# Designing a minibinder against endoribonuclease YbeY

The target was endoribonuclease YbeY from the Parcubacteria group.

Target sequence: MAIVLNNSKMKVDIRGAGGVLSKALTRLKKRRIFKKKNYPITVVFVSGEESRKLNKAHRQKNKPTNVLSFDYEASGELILCPEVIRKEAKKAGNSVKKQTAWMIVHGLVHLSGLHHDQSGKKAEKAEKLEESVLASLGFK

Starting binder: SAQELLAEFRKLYEEEKAKGRPSDPEKRRQAVLRLARVFFKVQAFPEVSDEDKKEAARKFVEFAKSQGFEVELV

Structure prediction before any mutation:
Amino acid sequence: MAIVLNNSKMKVDIRGAGGVLSKALTRLKKRRIFKKKNYPITVVFVSGEESRKLNKAHRQKNKPTNVLSFDYEASGELILCPEVIRKEAKKAGNSVKKQTAWMIVHGLVHLSGLHHDQSGKKAEKAEKLEESVLASLGFK
Amino acid sequence: SAQELLAEFRKLYEEEKAKGRPSDPEKRRQAVLRLARVFFKVQAFPEVSDEDKKEAARKFVEFAKSQGFEVELV
């Protein structure tokens, strides 16, 4: 059972985010990229301050970040910061809706075990997969 | 154990519910996050039955909405 919670200070289309989560997961399972079964995934949109606290506690970076992924083995959690996502969408020339969808897809790929390393072929493969999934959901 | 985790969730749910709806939105935000942490553990625990997971989800959704936060079951 998946849950989407808006615990941020911004308006967020949680129904749309839930749709992206469901459709993206279906796509990744069909491609045999996401293989975990009975793996509930929760998406929580948080304030910049909560994102900063979590990022500092788990990544030792004292700043908010766009998405954090937590794999608890039998479940996963995606923590999104809409304040950061909005800023990055503007810089990238993307809609907030597209950028949010991308962060959900990125988080799912991370939970699948296909990690971006700092360089190399695995990072390029993960990014191409994310672009392909986004395109299949109607995002350009 | 599953029974201990469910008891922890139910206790926290009742404690947070008994506090009502604080006027400070940050207190409401933190209350929802505290309950969410235990709720996520319940959802992740294989030995918790599907029925108990669904009931915990209903209680969590009810509480989050009561504090003014939007939640969607997918």

Every structure and outcome here was predicted by a model, and none has been tested experimentally.

## Round 1

We begin with R37H, F40L, A44S and F60Y. On the binder's second helix, R37 formed a salt bridge with target E50, and F40 lay against target T42, V44 and E77. A44 and F60 only grazed the target.

The predicted gain was large, and this design became the baseline, the best so far and the parent of the next variants. The binder shifted: L40 moved to target M1, I3 and P40, Y60 met I3, and H37 hydrogen-bonded to S75. Binder R29 left target N7 for salt bridges with E50 and E77. The new placement probably helped, though no single mutation can be credited.

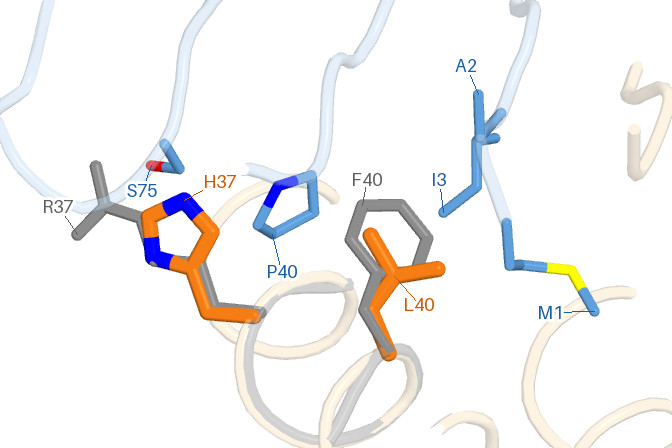
F40L and R37H near target M1, I3, P40 and S75, with the old binder overlaid on the new pose, old side chains gray, new ones orange and target residues blue. The close-ups each come from a single predicted structure, whose polar contacts are dashed; the text counts only contacts that most of the models share.

## Round 2

Next came G68V, F69L, E70S and E72M. In the binder's loop, G68 skimmed target N6 and N7, while F69 touched L5 and N7. On its strand, E70 and E72 paired backbones with target N6 and V4, and E72 formed a salt bridge with R15.

The result was a large predicted loss. Backbone pairing survived, but the salt bridge went and L69 no longer reached target L5. Replacing the flexible glycine may also have strained the loop.

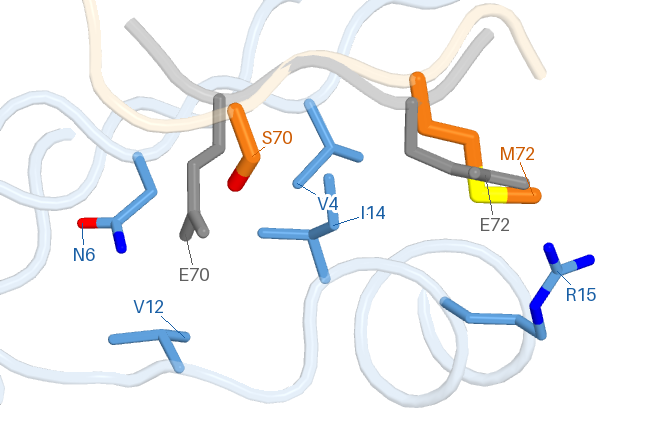
E72M and E70S beside target V4, N6, I14 and R15.

## Round 3

R29S and L73E replaced the arginine bridging target E50 and E77 and a strand leucine resting on target I3.

By the model, this design was much less likely to bind. The binder moved, S29 hydrogen-bonded to target N7, and E73 hardly met I3. Losing the salt bridges and putting a charge beside a hydrophobic residue could both have hurt.

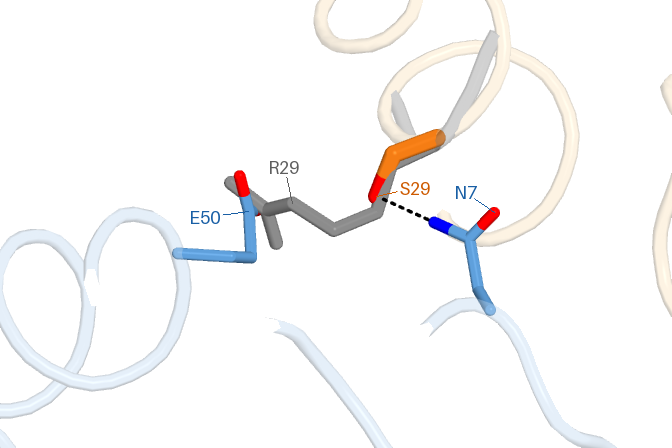
R29S with target N7 and E50, the old binder overlaid on the new pose.

## Round 4

E70F and L73N both changed the binder's strand, where E70 hydrogen-bonded to target N6 and L73 covered I3.

The predicted effect was strongly negative. The model could not place the binder reliably, so we can only guess that trading away those polar and hydrophobic contacts mattered.

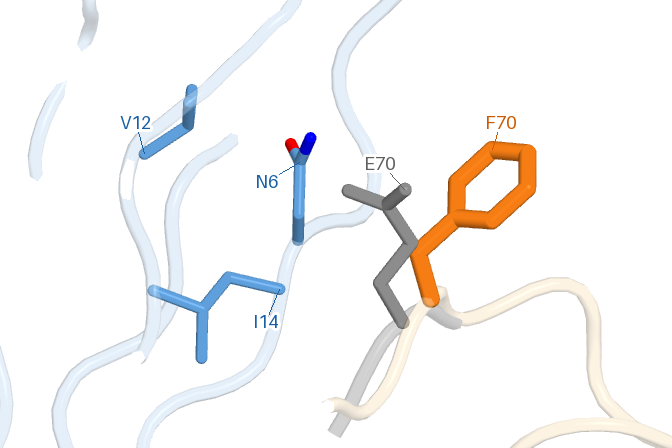
E70F near target N6, V12 and I14.

## Round 5

This round combined A36F, Q43Y, E72M and L73F. Binder A36 brushed target I3 and T42, Q43 touched M1, E72 bridged to R15, and L73 sat against I3.

A predicted loss followed. F36 and F73 both reached target I3, while binder F39 and L40 lost it, suggesting that the new rings crowded out their neighbors. M72 also gave up the salt bridge.

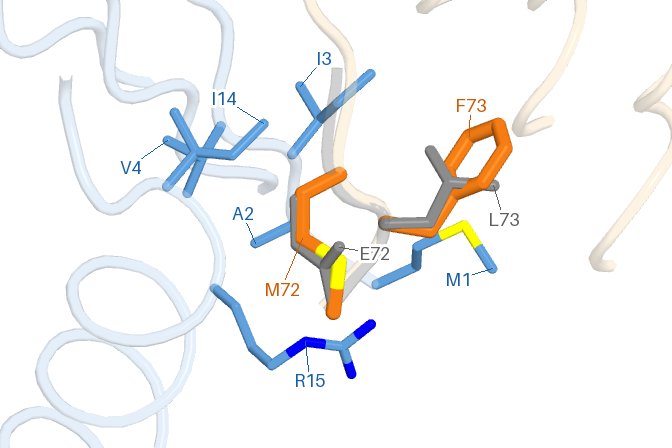
E72M and L73F beside target M1, I3, V4, I14 and R15.

## Round 6

L40F restored the original residue at a helix position now facing target M1, I3 and P40.

The design was more likely to bind, by the model, and became the baseline. F40 kept those contacts and added target A2. As the only mutation, it earns the credit, probably because its ring covered this hydrophobic patch more fully.

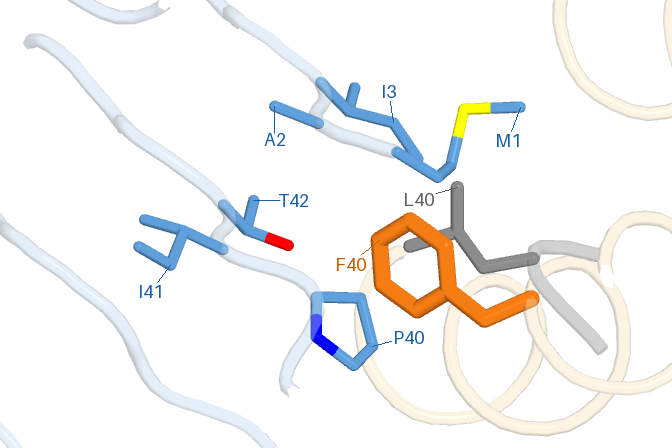
L40F among target M1, A2, I3 and P40.

## Round 7

Y60M and E70H altered a tyrosine on the binder's third helix, touching target I3, and the glutamate hydrogen-bonded to target N6.

The predicted effect was neutral, so the baseline stayed. M60 still touched target I3, and H70 kept only the backbone bond to N6, suggesting that the extra hydrogen bond was dispensable.

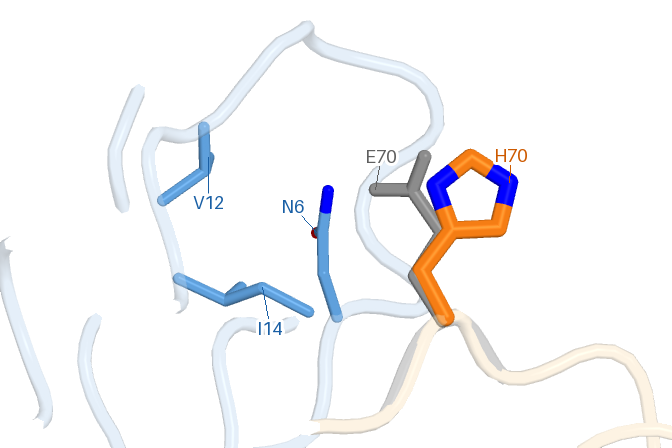
E70H near target N6, V12 and I14.

## Round 8

Then came R29L, L33M, Q67M and E72D. Besides its salt bridges, binder R29 lay along target V44, L54 and I79. L33 touched target Y72, Q67 grazed N7, and E72 rested on I14 and R15.

There was no clear predicted gain or loss. L29 kept only target V44, but M33 met T42 and E77, and D72 formed a salt bridge with R15. These may have offset the lost arginine, whose bridges were apparently not essential.

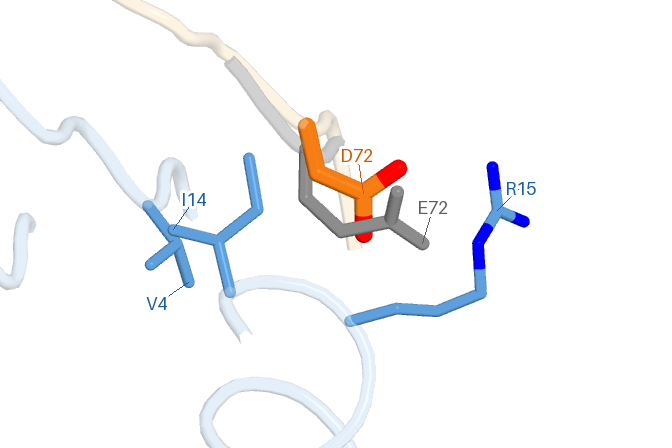
E72D beside target V4, I14 and R15.

## Round 9

R29Y and V32L changed the same arginine, paired with target E50 and E77, and a helix valine just within reach of target L5.

The model predicted a large loss. Y29 touched target L5 and V44 and hydrogen-bonded to E77, while L32 remained peripheral. Since leucine had been tolerated at 29, the ring's shape may have mattered more than the missing charge.

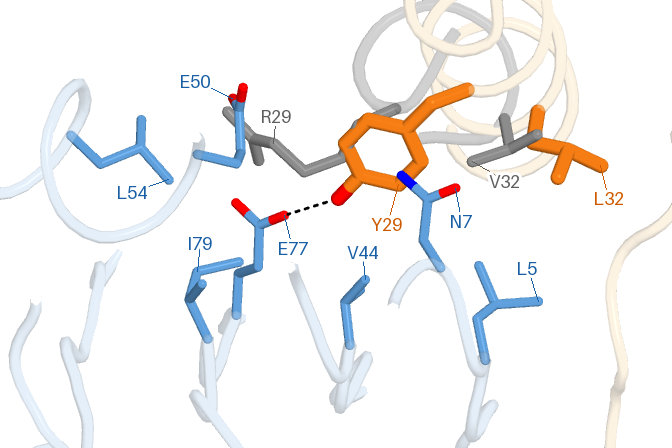
R29Y and V32L near target L5, V44, E50 and E77.

## Round 10

The mutations were E26I, F69W, E72F and L73M. Binder E26 sat near the like charge of target E50, F69 touched L5 and N7, E72 met I14 and R15, and L73 covered I3.

Binding became far less likely, by the model. I26 removed the like-charge pairing, and W69 and F72 both broadened their contacts, but M73 lost target I3. That loss or the added bulk may have been responsible.

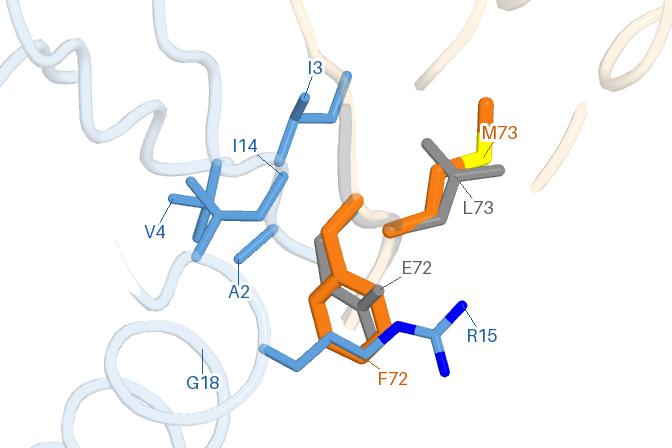
E72F and L73M beside target I3, V4, I14, R15 and G18.

## Round 11

V71F and E72I changed neighbors on the binder's strand, the first touching target L5 and the second I14 and R15.

The predicted loss was large. F71 added target I3 and I72 added V4, while binder R29 lost V44 and L54. The ring may have been too bulky, but the contacts give no clear explanation.

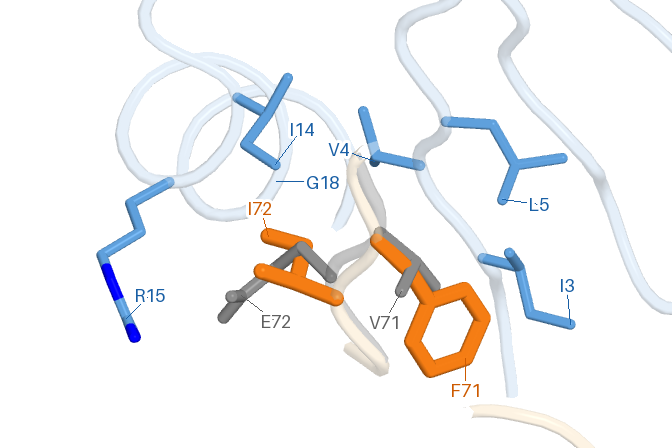
E72I and V71F near target I3, V4, L5, I14 and R15.

## Round 12

F39Y was paired with E72I. On the binder's second helix, F39 touched target I3, and on its strand E72 lay against I14 and R15.

The predicted effect was positive, and both mutations entered the baseline. Y39 kept target I3, and I72 added V4, although binder R29 lost its bridge to E50. Isoleucine suits strands and may have helped, but the two mutations cannot be separated here. Its presence in this gain points to V71F as the problem in round 11.

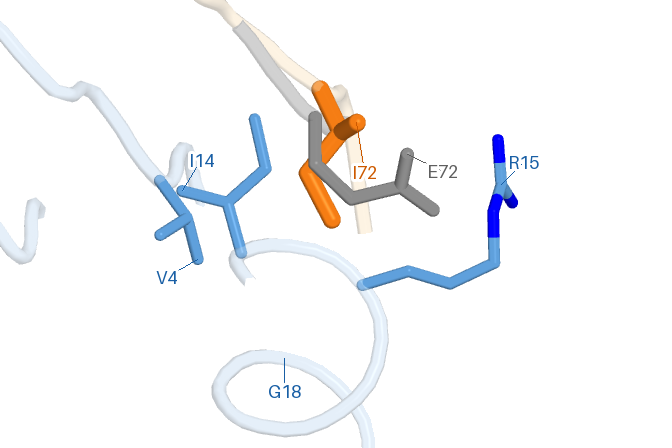
E72I beside target V4, I14, R15 and G18.

## Round 13

P25Q replaced a proline near the start of the binder's second helix, against target E50.

The design was about as likely to bind, by the model, and the baseline held. Q25 kept that contact and hydrogen-bonded to target S47, a bond that perhaps offered little over bonding to water.

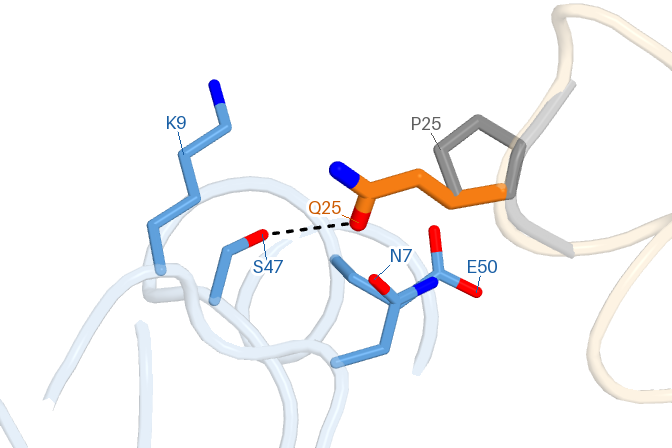
P25Q near target S47 and E50.

## Round 14

K27E and I72E changed a helix lysine with no lasting target contact and the isoleucine lying against target V4, I14 and R15.

The predicted effect was negligible. E27 stayed off the interface, and E72 kept its backbone bond while losing side-chain contact with target V4. This suggests that F39Y contributed in round 12, though its contacts do not show how.

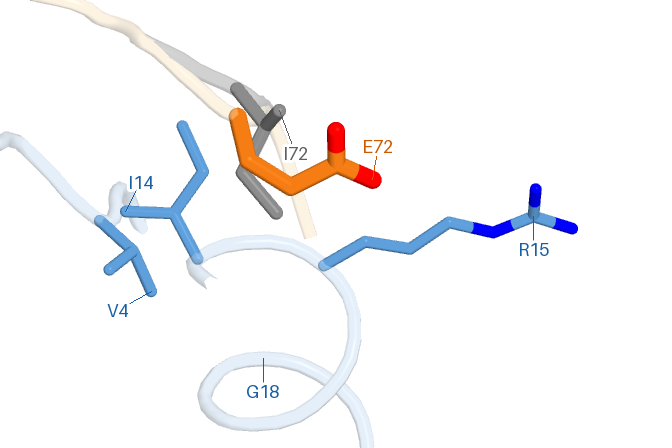
I72E beside target V4, I14, R15 and G18.

## Round 15

Here we had F40D, G68A, I72M and L73I. Binder F40 covered the patch around target I3, G68 skimmed N6 and N7, I72 met V4, I14 and R15, and L73 touched I3.

A large predicted loss resulted, with no trustworthy binding arrangement. A small, charged aspartate facing the hydrophobic patch is a plausible cause, though the other mutations may have contributed.

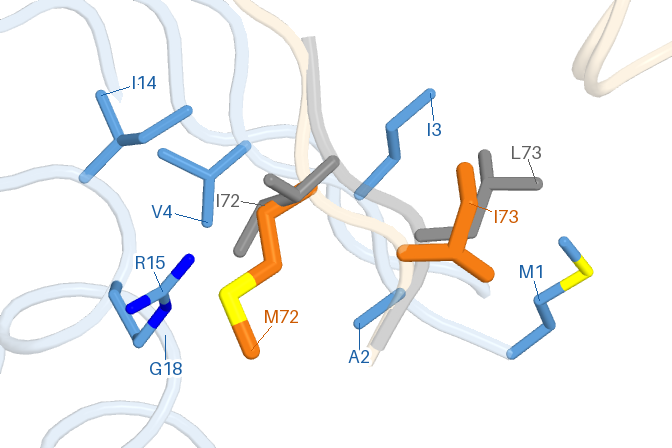
I72M and L73I near target I3, V4, I14 and R15.

## Round 16

This variant carried R28A, V32L, F40Y and E70S. Binder R28 and V32 grazed target N7 and L5 respectively, F40 covered M1, A2, I3 and P40, and E70 bonded to N6.

The model saw no real change in the likelihood of binding. Y40 kept the patch covered and added hydrogen bonds to target T42 and the I3 and I41 backbone. L32 settled against L5, and S70 retained its backbone pairing. Preserving the ring was probably what counted.

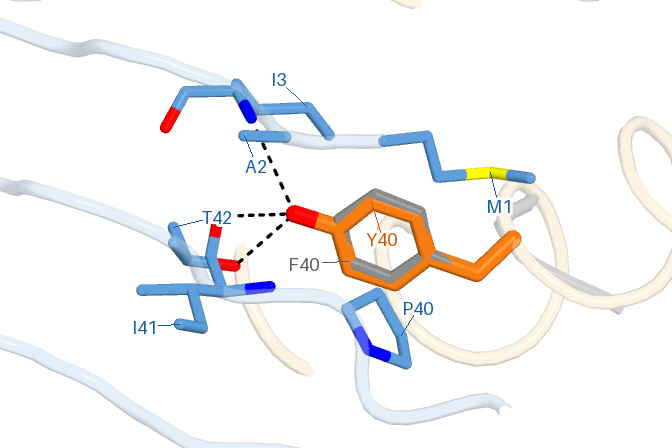
F40Y among target M1, I3, P40, I41 and T42.

## Round 17

E26R, F40L, G68H and E70M came together. Binder E26 brushed target E50 and L54, F40 covered the I3 patch, G68 lay near N6 and N7, and E70 bonded to N6.

The predicted effect was sharply negative, and the binder's position was uncertain. Leucine at 40 had already ranked below phenylalanine but had supported a complex, so another change, perhaps the loss of glycine, probably added to the damage.

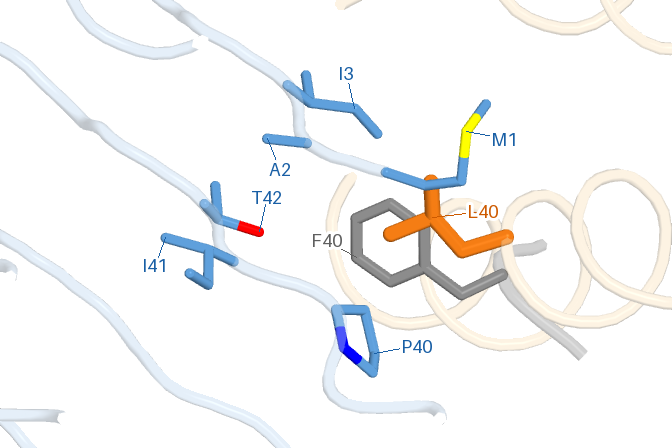
F40L near target M1, A2, I3 and P40.

## Round 18

The mutations were E26D, F40R, Q67M and E70Q. Binder E26 and Q67 had only glancing contacts, F40 covered target M1, A2, I3 and P40, and E70 bonded to N6.

This design was less likely to bind, by the model. R40 hydrogen-bonded to target T42 and the I41 backbone but lost M1 and A2, and binder Y39 lost I3. Q70 kept its bonds, while D26 sat near the like charge of target E50. Poorer hydrophobic cover and repulsion are both plausible causes.

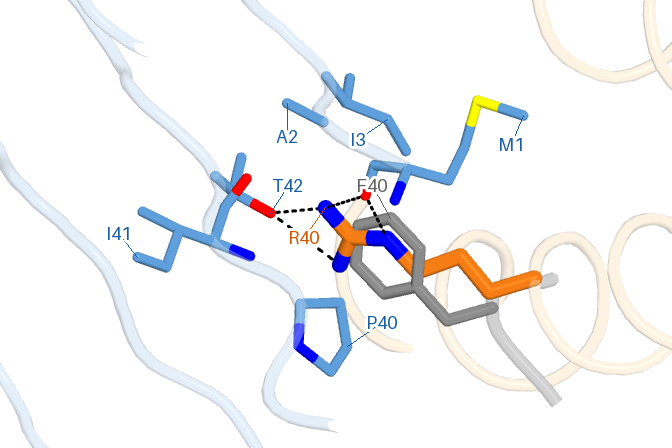
F40R among target M1, I3, P40, I41 and T42.

## What the predictions favor

The best design came from round 12. It carried R37H, F39Y, A44S, F60Y and E72I, with a confidently modelled interface and a large predicted gain over the start.

Final binder: SAQELLAEFRKLYEEEKAKGRPSDPEKRRQAVLRLAHVYFKVQSFPEVSDEDKKEAARKYVEFAKSQGFEVILV

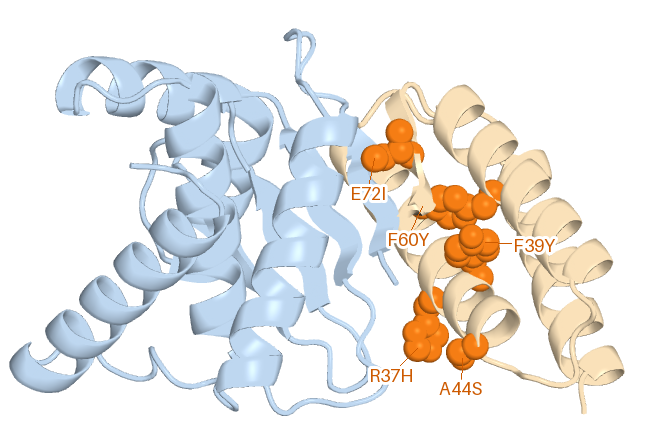
The final complex, with the target pale blue, the binder pale orange and side chains that differ from the start as orange spheres.

The predictions favor a binder strand whose positions 70, 72 and 74 pair backbones with target N6, V4 and A2. Side chains there had some freedom: glutamate, histidine or serine at 70, and isoleucine, glutamate or aspartate at 72.

They also favor hydrophobic cover around target I3, supplied by binder Y39, F40, Y60 and L73, with an aromatic ring preferred at 40. Binder F69 and V71 covered target L5, and R29 paired with target E77, although leucine was tolerated at 29 alongside other mutations.

The changes to avoid are a charge at 40, serine or tyrosine at 29, and extra bulk at 71. Every variant that replaced G68, F69 or L73 also brought a predicted loss. All these warnings come from combined mutations, so the blame on any one position remains an inference.